The target is a DUF3788 domain-containing protein from Bacillota.

Target sequence: MFERMLDKSRKPDEAEIREYIGEDSYKRLCQFESILSEQYQLSKELRFPFGNHYGWGYKLSHKSIHLCYAFFEKGAFTITVQIGDRQVPKAEQIIAEMSPKARELWANRYPCGDIGGWIHYRVLEDEELAEVISFVNAKRAPK

Starting antibody Fv, with VH and VL each numbered sequentially: VH: QITLKESGPTLVKPTQTLTLTCTFSGFSISNPHFVGSWIRQPPGKALEWLALIFHNDNKENNPSLKSRLTVTKDTSKNQVVLTMTNMDPVDTATYYCARVGPFGELDYWGQGTLVTVSS VL: DIQMTQSPSSLSTSVGDRVTITCRASQGIDDYLAWYQQKPGKAPKLLIYEANSLWSGVASRFSGSGSGTDFTFTISSLQPEDVATYFCQQSEDFPLTFGQGTKLEIK

Folding the sequences together gives this model.
Amino acid sequence: MFERMLDKSRKPDEAEIREYIGEDSYKRLCQFESILSEQYQLSKELRFPFGNHYGWGYKLSHKSIHLCYAFFEKGAFTITVQIGDRQVPKAEQIIAEMSPKARELWANRYPCGDIGGWIHYRVLEDEELAEVISFVNAKRAPK
Amino acid sequence: QITLKESGPTLVKPTQTLTLTCTFSGFSISNPHFVGSWIRQPPGKALEWLALIFHNDNKENNPSLKSRLTVTKDTSKNQVVLTMTNMDPVDTATYYCARVGPFGELDYWGQGTLVTVSS
Amino acid sequence: DIQMTQSPSSLSTSVGDRVTITCRASQGIDDYLAWYQQKPGKAPKLLIYEANSLWSGVASRFSGSGSGTDFTFTISSLQPEDVATYFCQQSEDFPLTFGQGTKLEIK
């Protein structure tokens, strides 16, 4: 269930990613990238980060500044975003208007610094894109 | 406030087994993204990674020490435990526990504990 | 194993100077590289992760750059409190490995 692509020796191409995450998730991922490309000077790199826990994903950056990862999963993808201490006030401001799912993810964030943390948002519905983009915007305001 | 504290013996004899415990405060190791690690540093020398353990009990050991190392965790006590068999004077070092961030960075460290191996 | 080679092994410079330390990996590690500061008798402190991302609470005079095999750590204007040993560490593959360290001193 939501298996990560954990074979570092087998780098997926676009067709393999589309097949793995499924058609609906692929469309959501493309829409996510399109929206971020309008908001940022976006670059995308295929990566296999530390540990067999994460698997293959896209590293998304504004110029040379890291925004988030999109990790590929069977039938879905997860957006991983670090919110630092200085971004916490903005994140808490937007969280008040978000779904119970987003509020729980924020409450259970993987701590970094004093009050910040890492968010791991598995995107399963079209309506969730706005929330996950809002987390990216909290990390770094759009141009 | 996240803190880590190593505990265990500071003096062991050659051939003995070392057991070190790392206690986390301000962070639960039951977190599904948790990764904990052990690192050592011989006096005046470089850091050497020993082992790590993921929240799901998957493990990685330094292959140069693999048969000597066991890493476990006890989520009820919020602890990670290192066991190292057949200690030798060359294993004299400061032993650190650390938390591992999503991209392999060692983001929170314990204060370290010096373990001396001598007869 | 991926070997990490730092240069120089020691460095003595003046307050206010720009400090540059390099780290070379024996094979490509993309940007899975972190930099640490260690003062005598203390645990290392994370400064930079993912090659160029500043860790929370770290002063803006610290920075990192590079990808692949060649990485640079910079202190834009050395402060007295920056006297320490600095280490790089790769997380591309196991075993995790560290550079041998660069001891930084004030003239």

Every structure and binding effect described here is computed rather than measured.

The first variant pairs VL Y32Q in CDR-L1 with VL E92Y in CDR-L3 and is a better predicted binder. The glutamine still touches target P49 but loses the old tyrosine's contacts with target F48. At VL 92, a salt bridge to target K8 gives way to packing against that lysine, while the backbone hydrogen bond survives. Elsewhere, VH H33 gains a hydrogen bond to target Y54. Neither mutation can be credited alone, and both enter the running best.

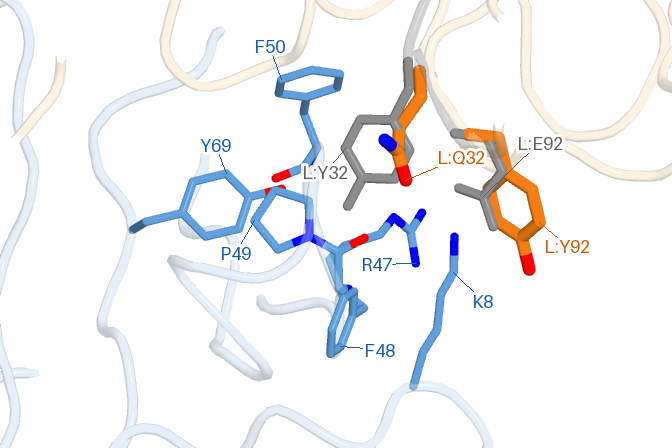
VL Y32Q and E92Y near target K8, F48 and P49, with old side chains in gray, new ones in orange and target residues in blue. Throughout, dashed lines are the polar contacts of just the one model drawn; the text goes by what most predictions agree on, which may be fewer bonds.

VL D31E, in CDR-L1, is predicted to be neutral. Either acid forms salt bridges with target R47 and K59 while sitting near the like-charged target E45. Charge seems to matter more than length here, and the aspartate stays.

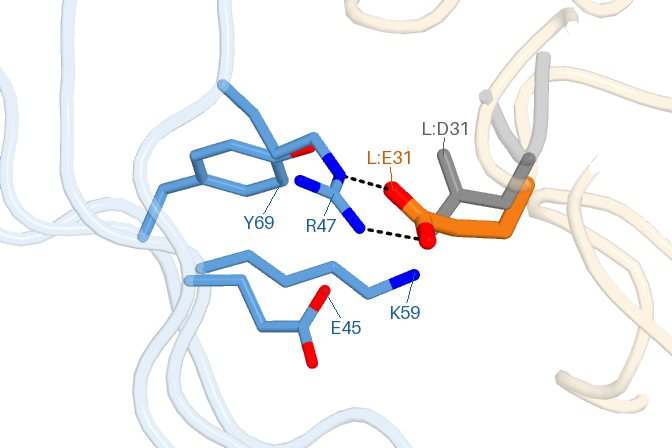
VL D31E with target E45, R47 and K59.

VH N58D, in CDR-H2, brings a predicted gain. The asparagine has no consistent contact with the target, and the aspartate only grazes target N52 and H53. Such light contact does little to explain the result, but the mutation joins the running best.

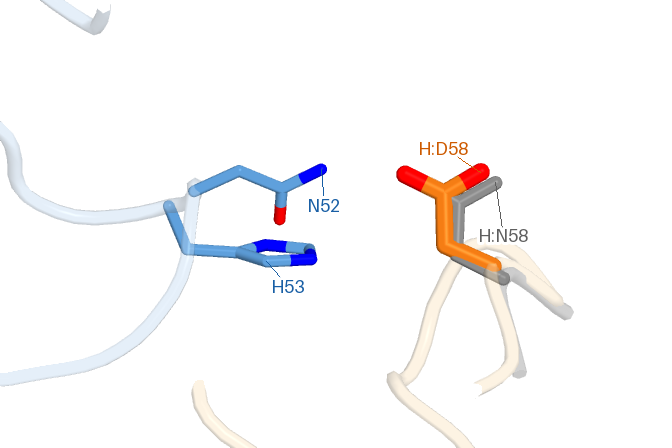
VH N58D beside target N52 and H53.

With VL D30R in CDR-L1, the antibody is predicted to bind far worse. Both side chains lie against target R47, but the new one puts two positive charges together. Repulsion is the likely cost, and the aspartate is kept.

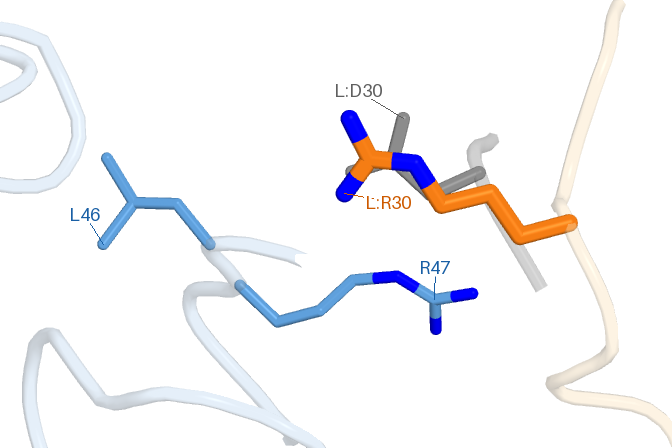
VL D30R with target L46 and R47.

Together, VH G101Q and G104S in CDR-H3 are predicted to destabilize the complex. Both glycines only brush target F50. The glutamine adds hydrogen bonds to target W118 and the backbone of target P111, and the serine rests against F50. However, VH I2 loses contact with target P111, VH N31 with target Y110, and VH H33 gives up its hydrogen bond to target Y54. The added bulk may shift the surrounding interface, though the two effects cannot be separated. Neither mutation is kept.

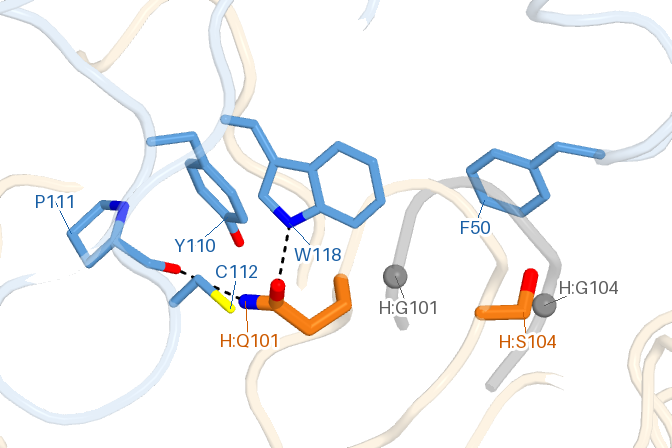
VH G101Q and G104S among target F50, P111 and W118.

VH G104K on its own gives a large predicted loss. The lysine packs against target F50 and hydrogen bonds to the backbone of target P49, while VL F94 loses its contact with F50. A long, charged side chain probably fits poorly against this nonpolar patch, so the glycine remains.

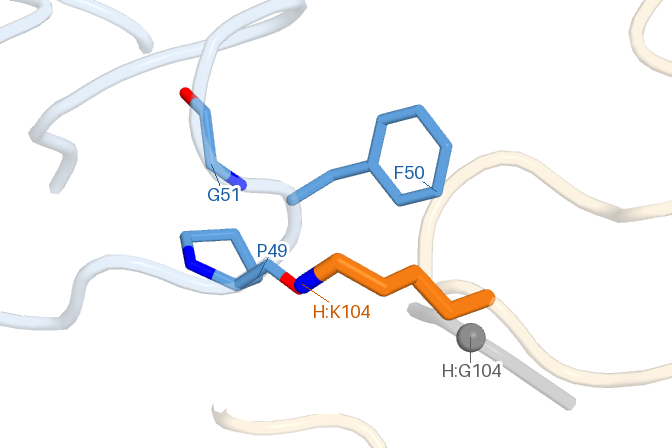
VH G104K next to target P49, F50 and G51.

VL S91F, in CDR-L3, leaves predicted binding about the same. Serine and phenylalanine both contact target F50. With the ring present, VH P102 reaches target Y110 and VH F103 reaches target F71, but VL Q32 parts from target P49. These changes may offset one another, and the running best keeps its serine.

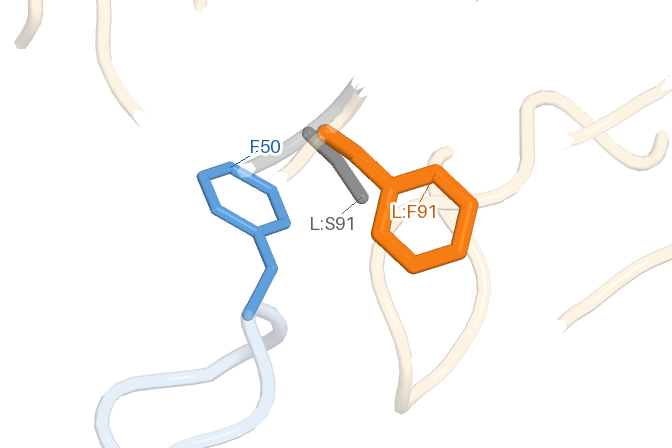
VL S91F and target F50.

Shortening an acid in CDR-L2 with VL E50D is predicted to be deleterious. The glutamate forms a salt bridge with target K59 and both hydrogen bonds to and packs against target Y69. Aspartate preserves only the salt bridge. The extra methylene apparently supplies the reach to serve both partners, and glutamate is retained.

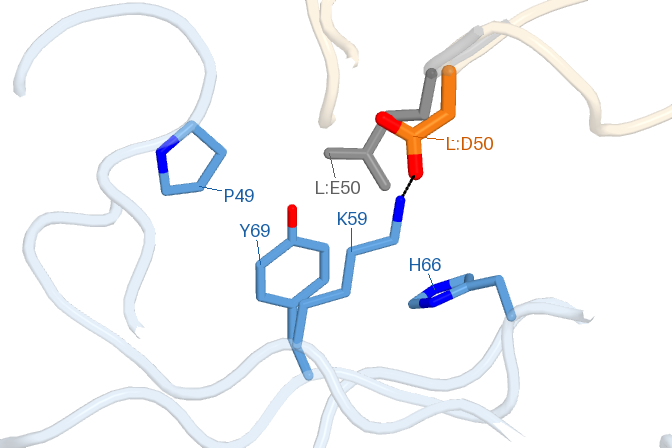
VL E50D with target K59, H66 and Y69.

The VH H33L variant, altered in CDR-H1, is a poorer predicted binder. Leucine maintains the packing against target Y110 and H120 but cannot replace the histidine's hydrogen bond to target Y54. VH R99 also loses its hydrogen bond to Y110. This aromatic surface seems to reward polar partners as well as packing, so the histidine stays.

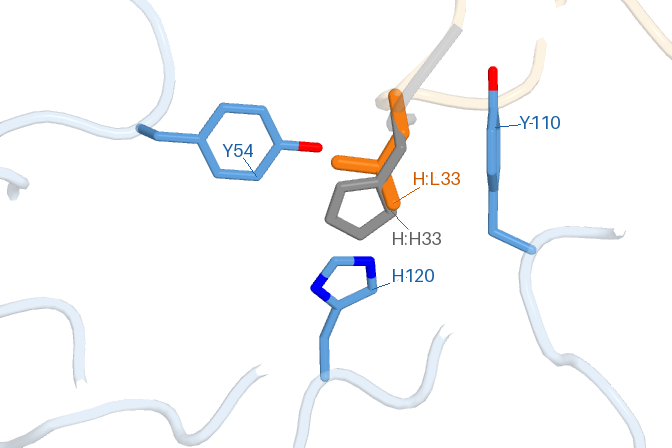
VH H33L among target Y54, Y110 and H120.

VH F103L, in CDR-H3, is predicted to stabilize the complex. Leucine touches the same target residues as phenylalanine, namely P49, Y69 and W118, and neighboring VH P102 now also meets target Y110. A smaller hydrophobic side chain may let the loop settle more snugly. This variant becomes the running best.

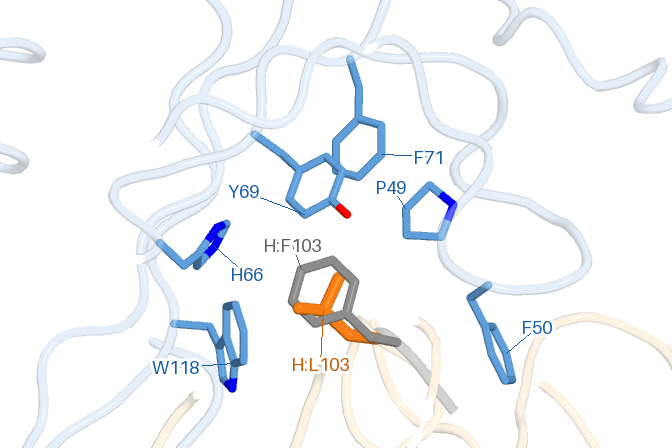
VH F103L with target P49, Y69 and W118.

Combining VH F34H in CDR-H1 with VL Y92W results in a predicted loss. Either residue at VH 34 only skims target Y110, and the tryptophan repeats the tyrosine's packing and backbone hydrogen bond with target K8. Elsewhere, VL E50 gains a hydrogen bond to target H66, VL N52 loses one to the backbone of target S64, and VH F54 separates from target N52. The contacts do not single out either mutation, and both are dropped.

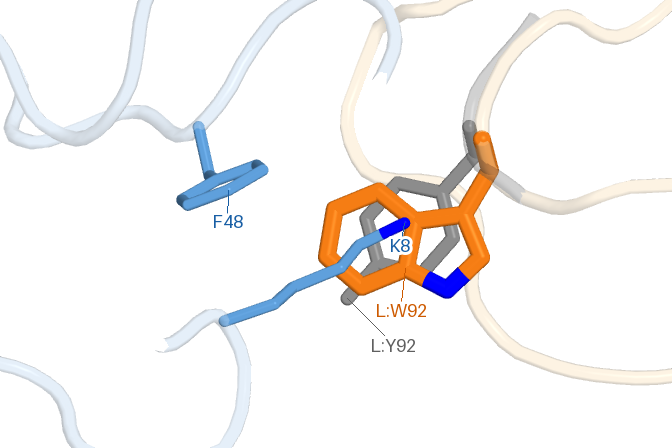
VL Y92W near target K8 and F48.

The variant carrying VH P102S in CDR-H3 is predicted to bind worse. Proline lies against target Y54, Y110 and W118. Serine hydrogen bonds to Y54 and still touches W118, but no longer reaches Y110. Nearby contacts rearrange: VH V35 picks up target F50 and Y110, while VH H33 loses its bond to Y54. Proline's rigid, nonpolar ring probably suits this aromatic cluster better, and it remains in place.

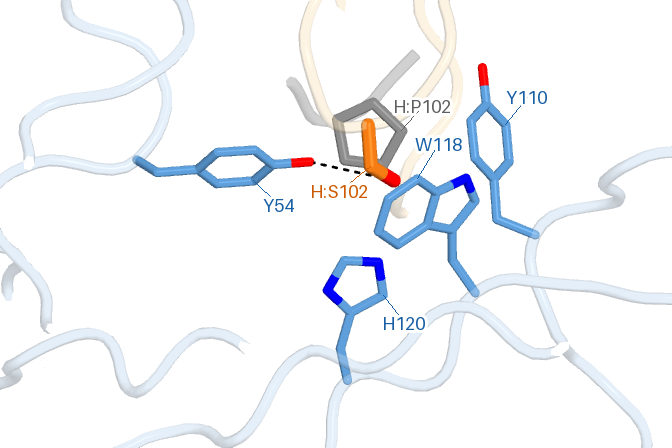
VH P102S among target Y54, Y110 and W118.

VL D31Y is predicted to be strongly deleterious. Tyrosine leans on target R47 but forfeits the salt bridges to both R47 and target K59. Since glutamate is tolerated here, the missing negative charge is the likely cause. The running best is unchanged.

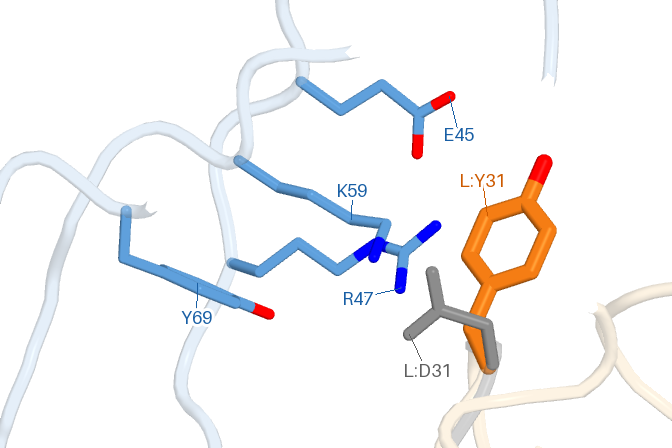
VL D31Y beside target E45, R47 and K59.

VL D30R, now tried with VH L103 present, makes a poorer predicted binder. The arginine still contacts target R47, as the aspartate does, but sits near the positive charges of both R47 and target K11. VH V100 loses its backbone hydrogen bond to target Y110, and VL Y92 its packing against target K8. Repulsion again seems likely, and the mutation is set aside.

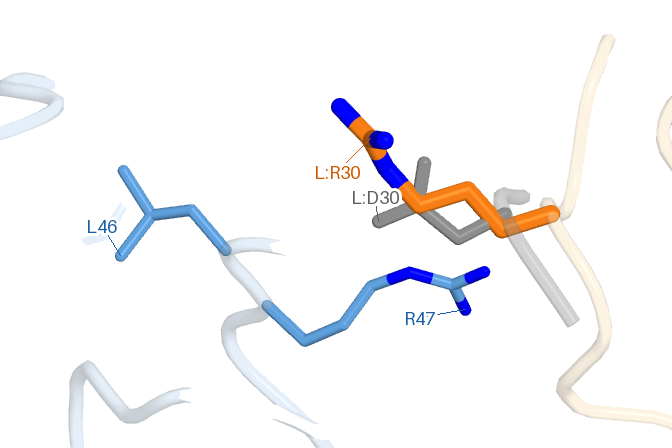
VL D30R near target L46 and R47.

The best design overall carries VH N58D and F103L with VL Y32Q and E92Y. It is a far better predicted binder than the start, and in its confidently modelled interface VH D58 hydrogen bonds to target H53.

Final sequence: VH: QITLKESGPTLVKPTQTLTLTCTFSGFSISNPHFVGSWIRQPPGKALEWLALIFHNDDKENNPSLKSRLTVTKDTSKNQVVLTMTNMDPVDTATYYCARVGPLGELDYWGQGTLVTVSS VL: DIQMTQSPSSLSTSVGDRVTITCRASQGIDDQLAWYQQKPGKAPKLLIYEANSLWSGVASRFSGSGSGTDFTFTISSLQPEDVATYFCQQSYDFPLTFGQGTKLEIK

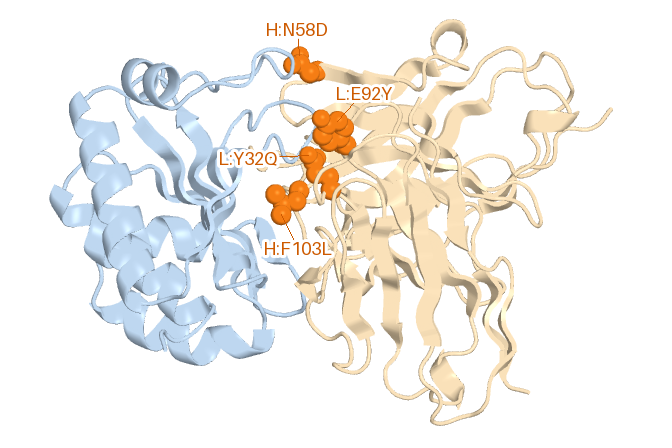
The whole final complex, with the target in pale blue, the binder in pale orange and side chains that differ from the start as orange spheres.

Against this target, the predictions favor compact hydrophobic residues in CDR-H3: VH V100 on target F50, VH P102 on target Y54, Y110 and W118, and leucine over phenylalanine at VH 103 on target P49, Y69 and W118. Around that core they favor hydrogen bonding partners, with VH H33 facing target Y54, VH R99 facing target Y110 and VH D58 facing target H53. VL Q32 and Y92 are supported as a pair.

Near target R47 and K59, the preference is for acids: aspartate over arginine at VL 30, either acid at VL 31, and glutamate at VL 50, where it can also reach target Y69. The predictions argue against adding positive charge beside R47, removing the charge at VL 31, swapping VH P102 for serine, or crowding the CDR-H3 glycines, especially with lysine at VH 104.